Designing an antibody Fv against ribosomal protein bL9

The target is large ribosomal subunit protein bL9 from unclassified Bacteroidota.

Target sequence: MKVILKQDIANLGFANDLIEVKSGYARNFLIPQGIAIQGTEQNIKILNEVLKQKSHKAEKIKNDAKAIAASLEAVSLKIGAKTGTSGKIFGSVNAMQIADALKEQANIEIDRKKIVVDGDNIKEVGEFIATVNLHREVKAEIKFEVVGE

Starting Fv, with heavy and light chains each numbered sequentially: VH: QVQLQESGPGLVKPSETLSLTCTVSGGSMGGSAWSWIRQPPGKGLEWIGYIDYSGPTKYNPSLKSRVTISVDTAKNQFSLNLNSVTAADTAVYYCARLDPIVATYNGQTGDEDVWGQGTPVTVSS VL: DIVMTQSPLSLPVTPGEPASMSCRSSQSLVDSDGTNDLDWYLQKPGQSPQLLIYLVSRRRSGVSDRFSGSGSGTNFTLKISRVEAEDVGVYYCMQDLEPPITFGPGTKVDIK

Structure prediction before any mutation:
């Protein structure tokens, strides 16, 4: 089922994105909660008119996202993790820890829903990268170090 | 890559509550529904229920009076409580994400279905 | 509840030959957008189920093109064009049109 998002959702997309999802998920969760509407031909036409009218605002939003991306790429974070005697970590690194570290260490507030990290491939202390999806056309990489606590 | 791992006791006494936790790693829980499925020994698959990352649930009517599924997105976990267990609840219990995404602007595909390894649970005196 | 049935329940196969199995639902799986909410899973011995085909005919990334799905409404078919030893296991169809999500009883594929 094609749906149009009404809000930003990590792993699905941004508000006003047209995406295709399994129909059961749309009917049982997305649409009843107002997170999305069905992507009918009529609703897509309405969406296209809205996007056309907001083109100048969309350019400003894109440029603001580029400025935030530049700030994020200048940051180097430290994320604490419990370690065993071998230096391997217990658990995983998730987007919430990175969002908290951005606020605490860099005074940058980023919605954790926009942060993508492959936390399971982080098995020991070291240097890693997370991705932030700031805009449809703007992504940033955040460098972070996992350190033992 | 998103991975799922079930945890909990492998042995539960009759009339007690079966409690399992699924830990989600390698990604966020957003934009997904998170399922529990079980398989009695030598038998087929039975869907227990699912929870959307935002909290709403759907349960199998056959189990609805005994089952609670909850989510903790801060810990990237969701859990199963099944009350008043009997020998009929002996099964391998799986957690799964039945991926709702078919196509997106960012090139994700709808084939990110993922299951845990399963955890065997025996209900016995 | 949508009852899913499968036939045959046991399917002995010879490597290199084609195989076919069917799945039937107690009511139509056609959704409001014209798609059919029917998936196929393979459970190999000692493993968790894995998705092969979703929405009747769409292969999961990395699934061999030897697997094909077809059908609509209440009748669905999974075909393997040339069976290999690694195809051994139980094949389940699943509907997610309406909760409860239901699985068929499975078709067990074994080498003769």
């Amino acid at each position: 089922m094609k749906v149009i998002l009404k809000q930003d959702i990590a792993n699905l997309g941004f508000a006003n994105d047209l995406i295709e999802v399994k129909s059961g998920y749309a009917r049982n969760f997305l649409i009843p909660q107002g997170i999305a509407i069905q992507g009918t031909e009529q609703n897509i036409k309405i969406l296209n008119e809205v996007l056309k009218q907001k083109s100048h605002k969309a350019e400003k939003i894109k440029n603001d996202a580029k400025a935030i991306a530049a700030s994020l790429e200048a940051v180097s974070l430290k994320i604490g993790a419990k370690t065993g005697t071998s230096g391997k970590i217990f658990g995983s690194v998730n987007a919430m820890q990175i969002a908290d570290a951005l606020k605490e260490q860099a005074n940058i507030e980023i919605d954790r829903k926009k942060i993508v990290v492959d936390g399971d491939n982080i098995k020991e202390v070291g240097e890693f990268i997370a991705t932030v999806n700031l805009h449809r056309e703007v992504k940033a990489e955040i460098k972070f170090e996992v350190v033992g606590e | 890559q998103v991975q799922l791992q079930e945890s909990g006791p492998g042995l539960v006494k009759p009339s007690e509550t079966l409690s399992l936790t699924c830990t989600v790693s390698g990604g966020s829980m957003g934009g997904s529904a998170w399922s529990w499925i079980r398989q009695p020994p030598g038998k087929g698959l039975e869907w227990i229920g699912y929870i959307d990352y935002s909290g709403p649930t759907k349960y199998n009517p056959s189990l609805k009076s005994r089952v609670t599924i909850s989510v903790d997105t801060a810990k990237n976990q969701f859990s199963l409580n099944l009350n008043s267990v009997t020998a009929a609840d002996t099964a391998v219990y799986y957690c799964a994400r039945l991926d709702p995404i078919v196509a997106t602007y960012n090139g994700q595909t709808g084939d990110e279905d993922v299951w845990g390894q399963g955890t065997p649970v025996t209900v016995s005196s | 509840d949508i009852v899913m049935t499968q036939s045959p329940l046991s399917l002995p196969v010879t490597p290199g030959e084609p195989a076919s199995m069917s799945c039937r639902s107690s009511q139509s799986l056609v959704d409001s957008d014209g798609t059919n909410d029917l998936d196929w899973y393979l459970q190999k011995p000692g493993q968790s189920p894995q998705l092969l085909i979703y929405l009747v005919s769409r292969r999961r990334s990395g699934v061999s093109d030897r697997f094909s799905g077809s059908g609509s409404g209440t009748n669905f078919t999974l075909k393997i064009s040339r069976v290999e030893a690694e195809d051994v296991g139980v094949y389940y169809c699943m509907q997610d049109l309406e909760p409860p999500i239901t699985f068929g009883p499975g078709t067990k594929v074994d080498i003769k």

All structures and binding outcomes here are computed predictions, with no affinity measurements behind them.

1. Problem: Does the light S32W mutant hold onto the target as well as the starting design? Solution: Yes, about as well, by prediction. The replacement puts a bulky aromatic ring in place of a small serine in CDR-L1. Neither design settles into a reliable pose, and the starting design remains the incumbent.

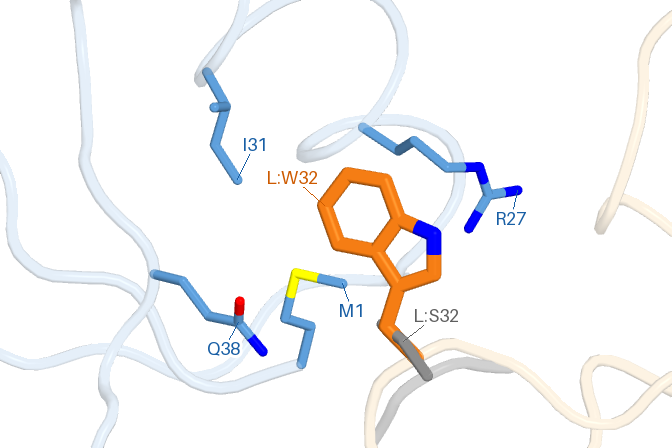
Light S32W near target Met1, Arg27, Ile31 and Gln38, with the old side chain gray, the new one orange and target residues blue. Throughout, dashed lines are the polar contacts of just the one model drawn; the text goes by what most predictions agree on, which may be fewer bonds.

2. Problem: Is it correct to say that light P99S outperforms the incumbent? Solution: No, predicted binding is on par. Serine relaxes proline's backbone constraint in CDR-L3, but the Fv's placement stays uncertain and the replacement is dropped.

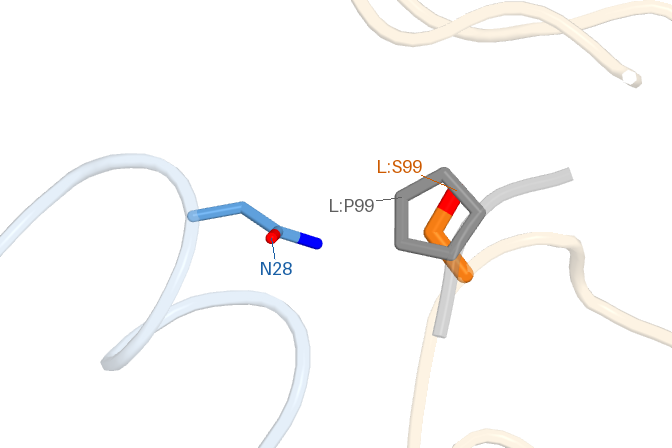
Light P99S beside target Asn28.

3. Problem: How would heavy P56D change engagement with the target? Solution: It weakens predicted engagement and is discarded. Aspartate adds charge and flexibility to CDR-H2, but without a dependable pose for either design, no contact explains the loss.

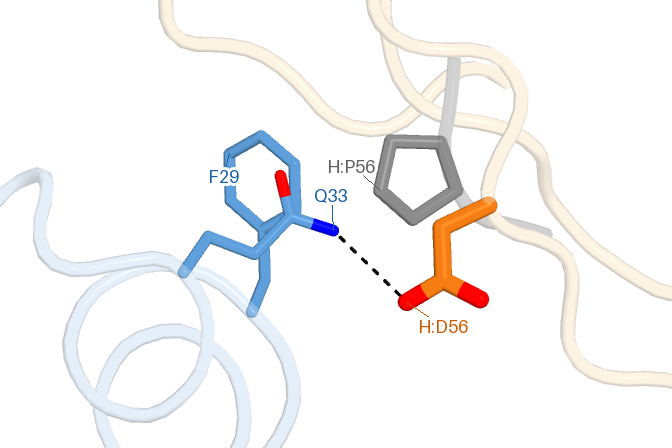
Heavy P56D with target Phe29 and Gln33.

4. Problem: Does the heavy S28T mutant keep its hold on the target? Solution: Yes, the modelled hold is much the same. Threonine retains the hydroxyl at this CDR-H1 position and adds a methyl group. Docking remains unresolved, and serine stays.

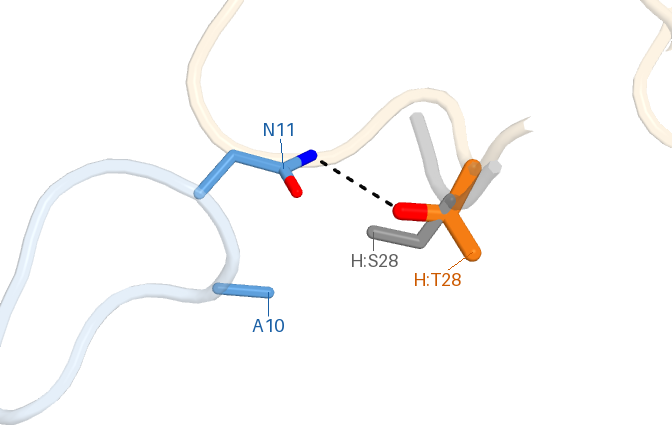
Heavy S28T near target Ala10 and Asn11.

5. Problem: Does heavy P100L outperform the incumbent? Solution: No, the two are predicted to bind comparably. The mutant does adopt a pose, with its CDR-H3 leucine lying against target Lys22 and Tyr25. These contacts bring no clear advantage, so proline is retained.

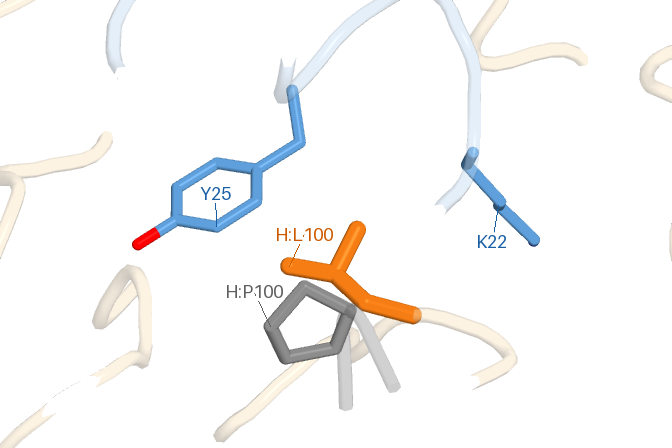
Heavy P100L with target Lys22 and Tyr25.

6. Problem: What does heavy G27D do to engagement? Solution: It leaves computed engagement essentially unchanged. A flexible CDR-H1 glycine becomes an acid, with no trustworthy pose before or after. The incumbent stands.

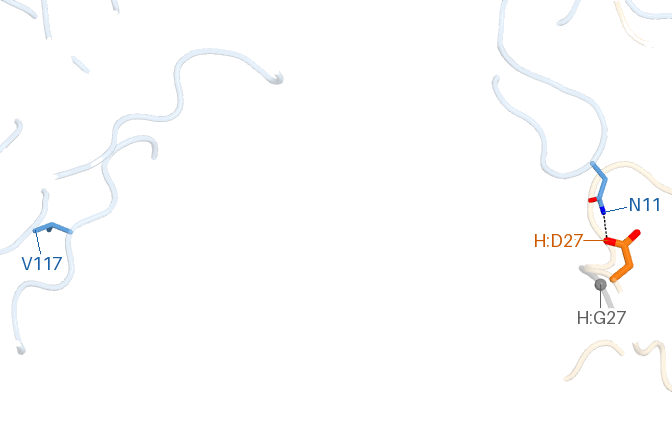
Heavy G27D near target Asn11 and Val117.

7. Problem: Does the heavy V102I mutant hold on as well as before? Solution: Yes, about equally in the prediction. Isoleucine lengthens a branched hydrophobic side chain in CDR-H3 by one carbon. The binding mode is still undefined, and this mutant is set aside.

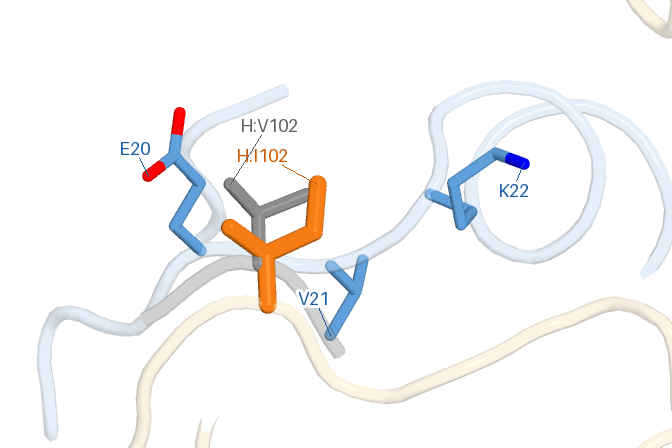
Heavy V102I alongside target Glu20, Val21 and Lys22.

8. Problem: Is it correct that heavy A103R outperforms the incumbent? Solution: Correct, it is predicted to bind better and becomes the incumbent. Where the alanine design has no reliable pose, heavy Arg103 in CDR-H3 forms a backbone-to-backbone hydrogen bond with Glu20 on a target strand. That bond does not itself require arginine, but a positive side chain near the glutamate may help position the loop.

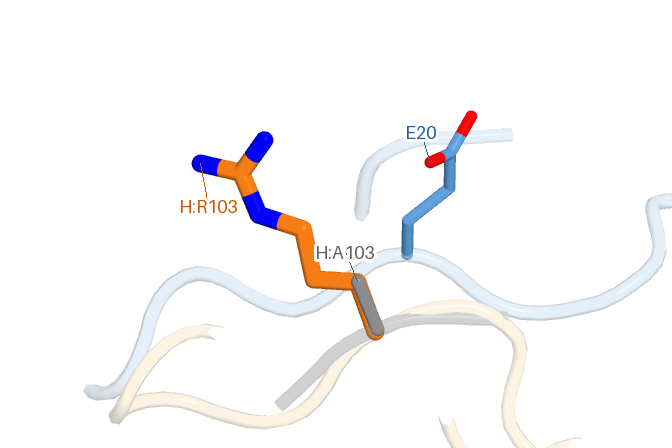
Heavy A103R beside target Glu20.

9. Problem: How do heavy D99K, heavy V102I and light P99L together change engagement? Solution: They strengthen predicted engagement, and all three are carried forward. In CDR-H3, heavy Asp99 rests against target Tyr25, whereas lysine only grazes target Lys22. Heavy Ile102 preserves valine's backbone hydrogen bond with target Glu20 and its packing along Glu20, Val21 and Lys22. Light Leu99, like proline, contacts target Asn28. Elsewhere, heavy Asp52 stops packing against target Tyr25, and light Asp37 loses a hydrogen bond to target Ser23. These contacts do not explain the gain, and no single replacement can be credited.

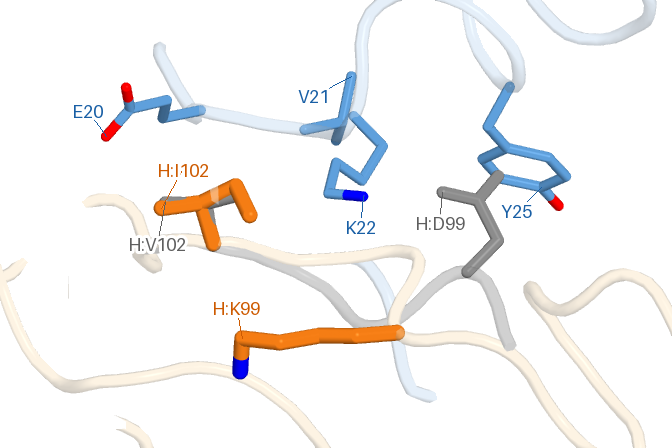
Heavy V102I and D99K with target Glu20, Val21, Lys22 and Tyr25.

10. Problem: Does the light D96L mutant hold on as well as the incumbent? Solution: No, it is expected to hold less well and is rejected. Light Asp96 in CDR-L3 forms a salt bridge with target Lys22, while leucine merely brushes target Lys22, Gly24 and Arg27. Heavy Tyr53 and Pro56 gain packing against target Ile9 and Gln33, respectively, but this apparently cannot make up for the lost charge pair.

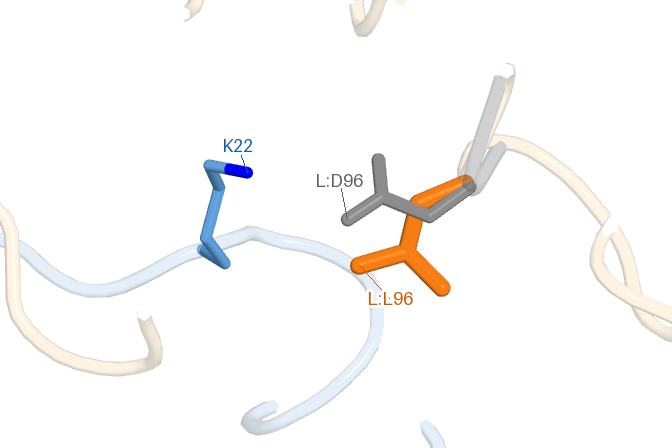
Light D96L beside target Lys22.

11. Problem: Does heavy Y50R outperform the incumbent? Solution: No, it underperforms in the prediction, so tyrosine stays. Heavy Tyr50 in CDR-H2 hydrogen-bonds to Asn28 and packs against Phe29 in a helical part of the target. With arginine, the Fv no longer docks convincingly. A flexible, charged side chain probably cannot stand in for a ring and hydroxyl that serve both neighbors.

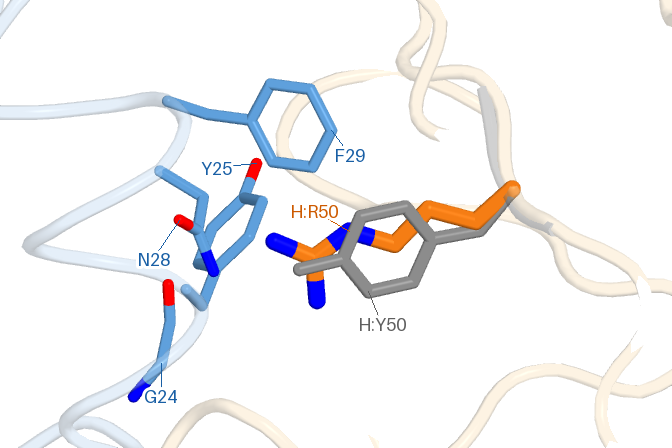
Heavy Y50R, with the mutant laid onto the earlier design's pose, near target Gly24, Tyr25, Asn28 and Phe29.

12. Problem: How would heavy I102Q change engagement? Solution: It weakens modelled engagement and is not kept. Glutamine maintains the backbone hydrogen bond with target Glu20 and the packing along Glu20 to Lys22. Heavy Tyr105 gains contact with target Ile19 and light Asp96 with target Lys22, while light Leu55 loses contact with that lysine. The contacts offer no clear cause, though branched valine and isoleucine may suit an extended backbone better than polar glutamine does.

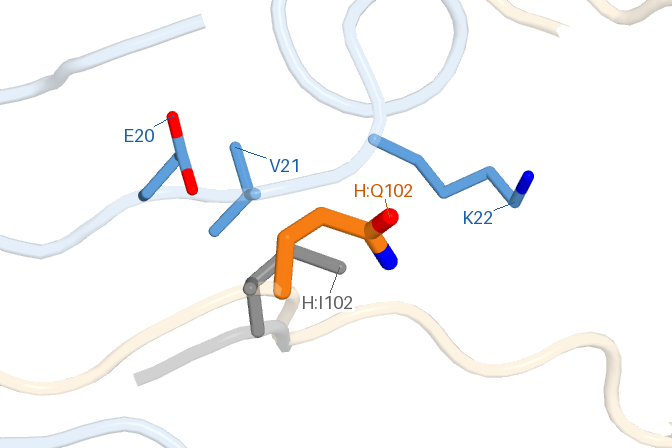
Heavy I102Q, with the old binder laid onto the new pose, beside target Glu20, Val21 and Lys22.

13. Problem: Does the heavy D52F mutant hold onto the target as well as before? Solution: Yes, and by prediction even better, making it the incumbent. Heavy Asp52 in CDR-H2 hydrogen-bonds to target Tyr25 and contacts Phe29. Phenylalanine instead nestles against target Tyr25, Phe29 and Ile35. Covering this hydrophobic patch with a ring seems to outweigh losing both that hydrogen bond and one from heavy Ser54 to target Gln33.

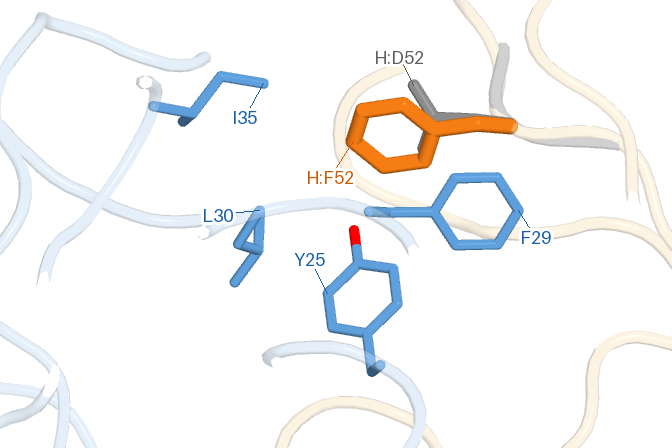
Heavy D52F, with the old binder laid onto the new pose, among target Tyr25, Phe29, Leu30 and Ile35.

14. Problem: Is it correct that heavy A33P outperforms the incumbent? Solution: Incorrect, computed performance is on par. Both alanine and proline pack against target Tyr25 from CDR-H1, suggesting that either compact, nonpolar side chain suffices. Alanine remains.

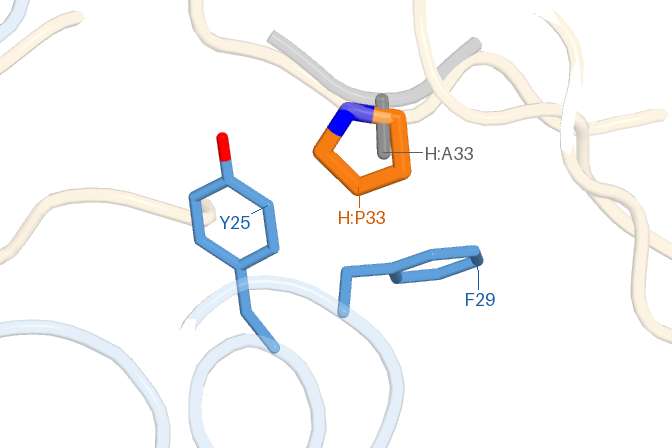
Heavy A33P with target Tyr25 and Phe29.

15. Problem: How would heavy Y105K affect engagement? Solution: Predicted engagement stays about the same, and tyrosine is kept. Heavy Tyr105 in CDR-H3 lies against target Gly13 and Asp17. Lysine gives up the glycine contact but adds a salt bridge to the aspartate, plausibly an even trade.

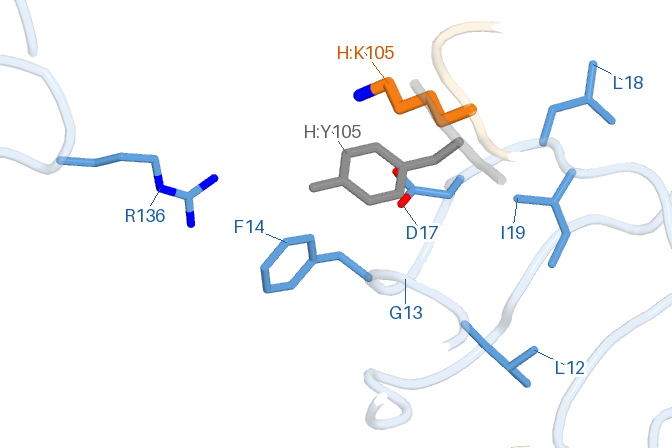
Heavy Y105K near target Leu12, Gly13, Phe14, Asp17, Leu18, Ile19 and Arg136.

16. Problem: Does the heavy S32Y mutant maintain its hold? Solution: Yes, and the predicted hold improves, so it becomes the incumbent. Heavy Ser32 in CDR-H1 only skims target Tyr25, whereas tyrosine packs against Asn11 in a target loop. The longer reach probably supplies useful contact surface, although light Leu55 loses its packing against target Lys22.

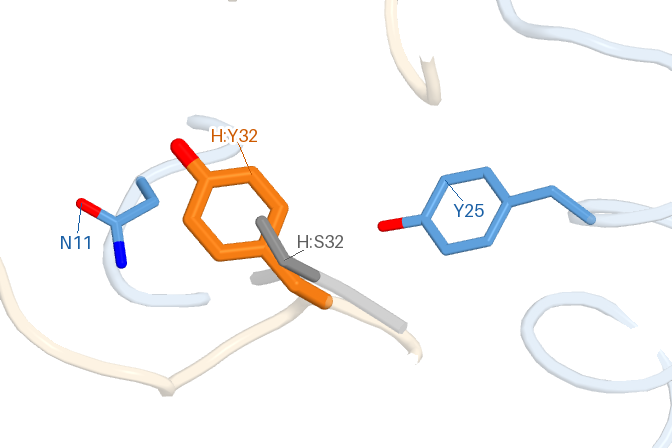
Heavy S32Y with target Asn11 and Tyr25.

17. Problem: Does light D31L outperform the incumbent? Solution: No, it is expected to bind similarly and is not adopted. Light Asp31 in CDR-L1 hydrogen-bonds to target Ser23 and forms a salt bridge with target Arg27, while leucine simply packs against Ser23. Light Asp33 also loses its hydrogen bond to the backbone of target Met1. Light Asp37 may compensate, gaining a salt bridge with target Lys22 and a hydrogen bond to target Ser23.

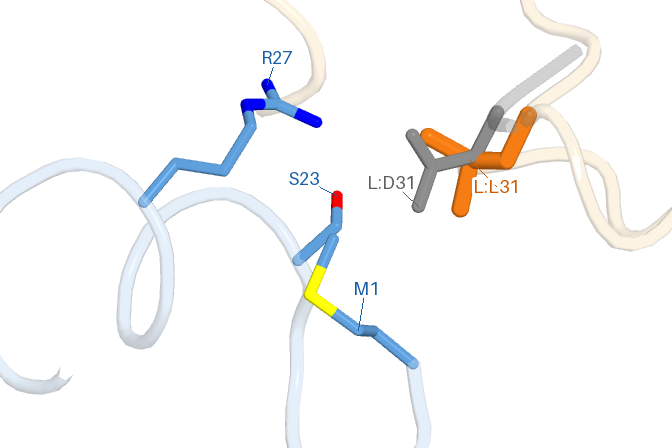
Light D31L with target Met1, Ser23 and Arg27.

The best design overall is mutant 16, carrying heavy S32Y, D52F, D99K, V102I and A103R with light P99L. It is predicted to bind far better than the start, with moderate confidence in the modelled interface.

Final sequence: VH: QVQLQESGPGLVKPSETLSLTCTVSGGSMGGYAWSWIRQPPGKGLEWIGYIFYSGPTKYNPSLKSRVTISVDTAKNQFSLNLNSVTAADTAVYYCARLKPIIRTYNGQTGDEDVWGQGTPVTVSS VL: DIVMTQSPLSLPVTPGEPASMSCRSSQSLVDSDGTNDLDWYLQKPGQSPQLLIYLVSRRRSGVSDRFSGSGSGTNFTLKISRVEAEDVGVYYCMQDLELPITFGPGTKVDIK

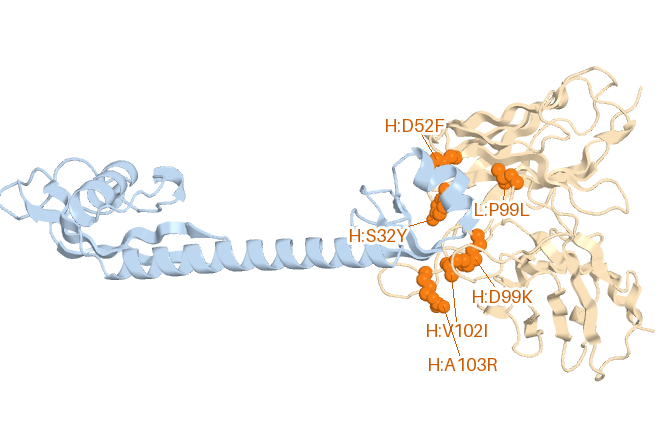
The final complex, with the target pale blue, the binder pale orange and side chains that differ from the start shown as orange spheres.

For this target, the predictions favor a CDR-H3 that pairs its backbone with the stretch from Glu20 to Lys22. Heavy Pro100, Ile102 and Arg103 supply those hydrogen bonds. Heavy position 102 does better with a branched hydrophobic side chain than with glutamine, and heavy Arg103 adds a salt bridge to target Glu20 in the final model.

The target's helical surface favors aromatic partners. Heavy Tyr50 engages target Asn28 and Phe29, while heavy Phe52 finally covers target Phe29, Leu30, Gln33 and Ile35. Heavy Tyr32 extends the interface to target Asn11, and a compact residue at heavy position 33 fits against target Tyr25.

The light chain contributes complementary charges: its Asp39 and Asp96 pair with target Lys22, its Arg58 with target Glu20, and its Asp31 with target Arg27. Light position 31 tolerates leucine, as heavy position 105 tolerates lysine. The predictions argue against leucine in place of light Asp96, charged residues in place of the rings at heavy positions 50 and 52, glutamine at heavy 102 and, for less clear reasons, aspartate at heavy 56.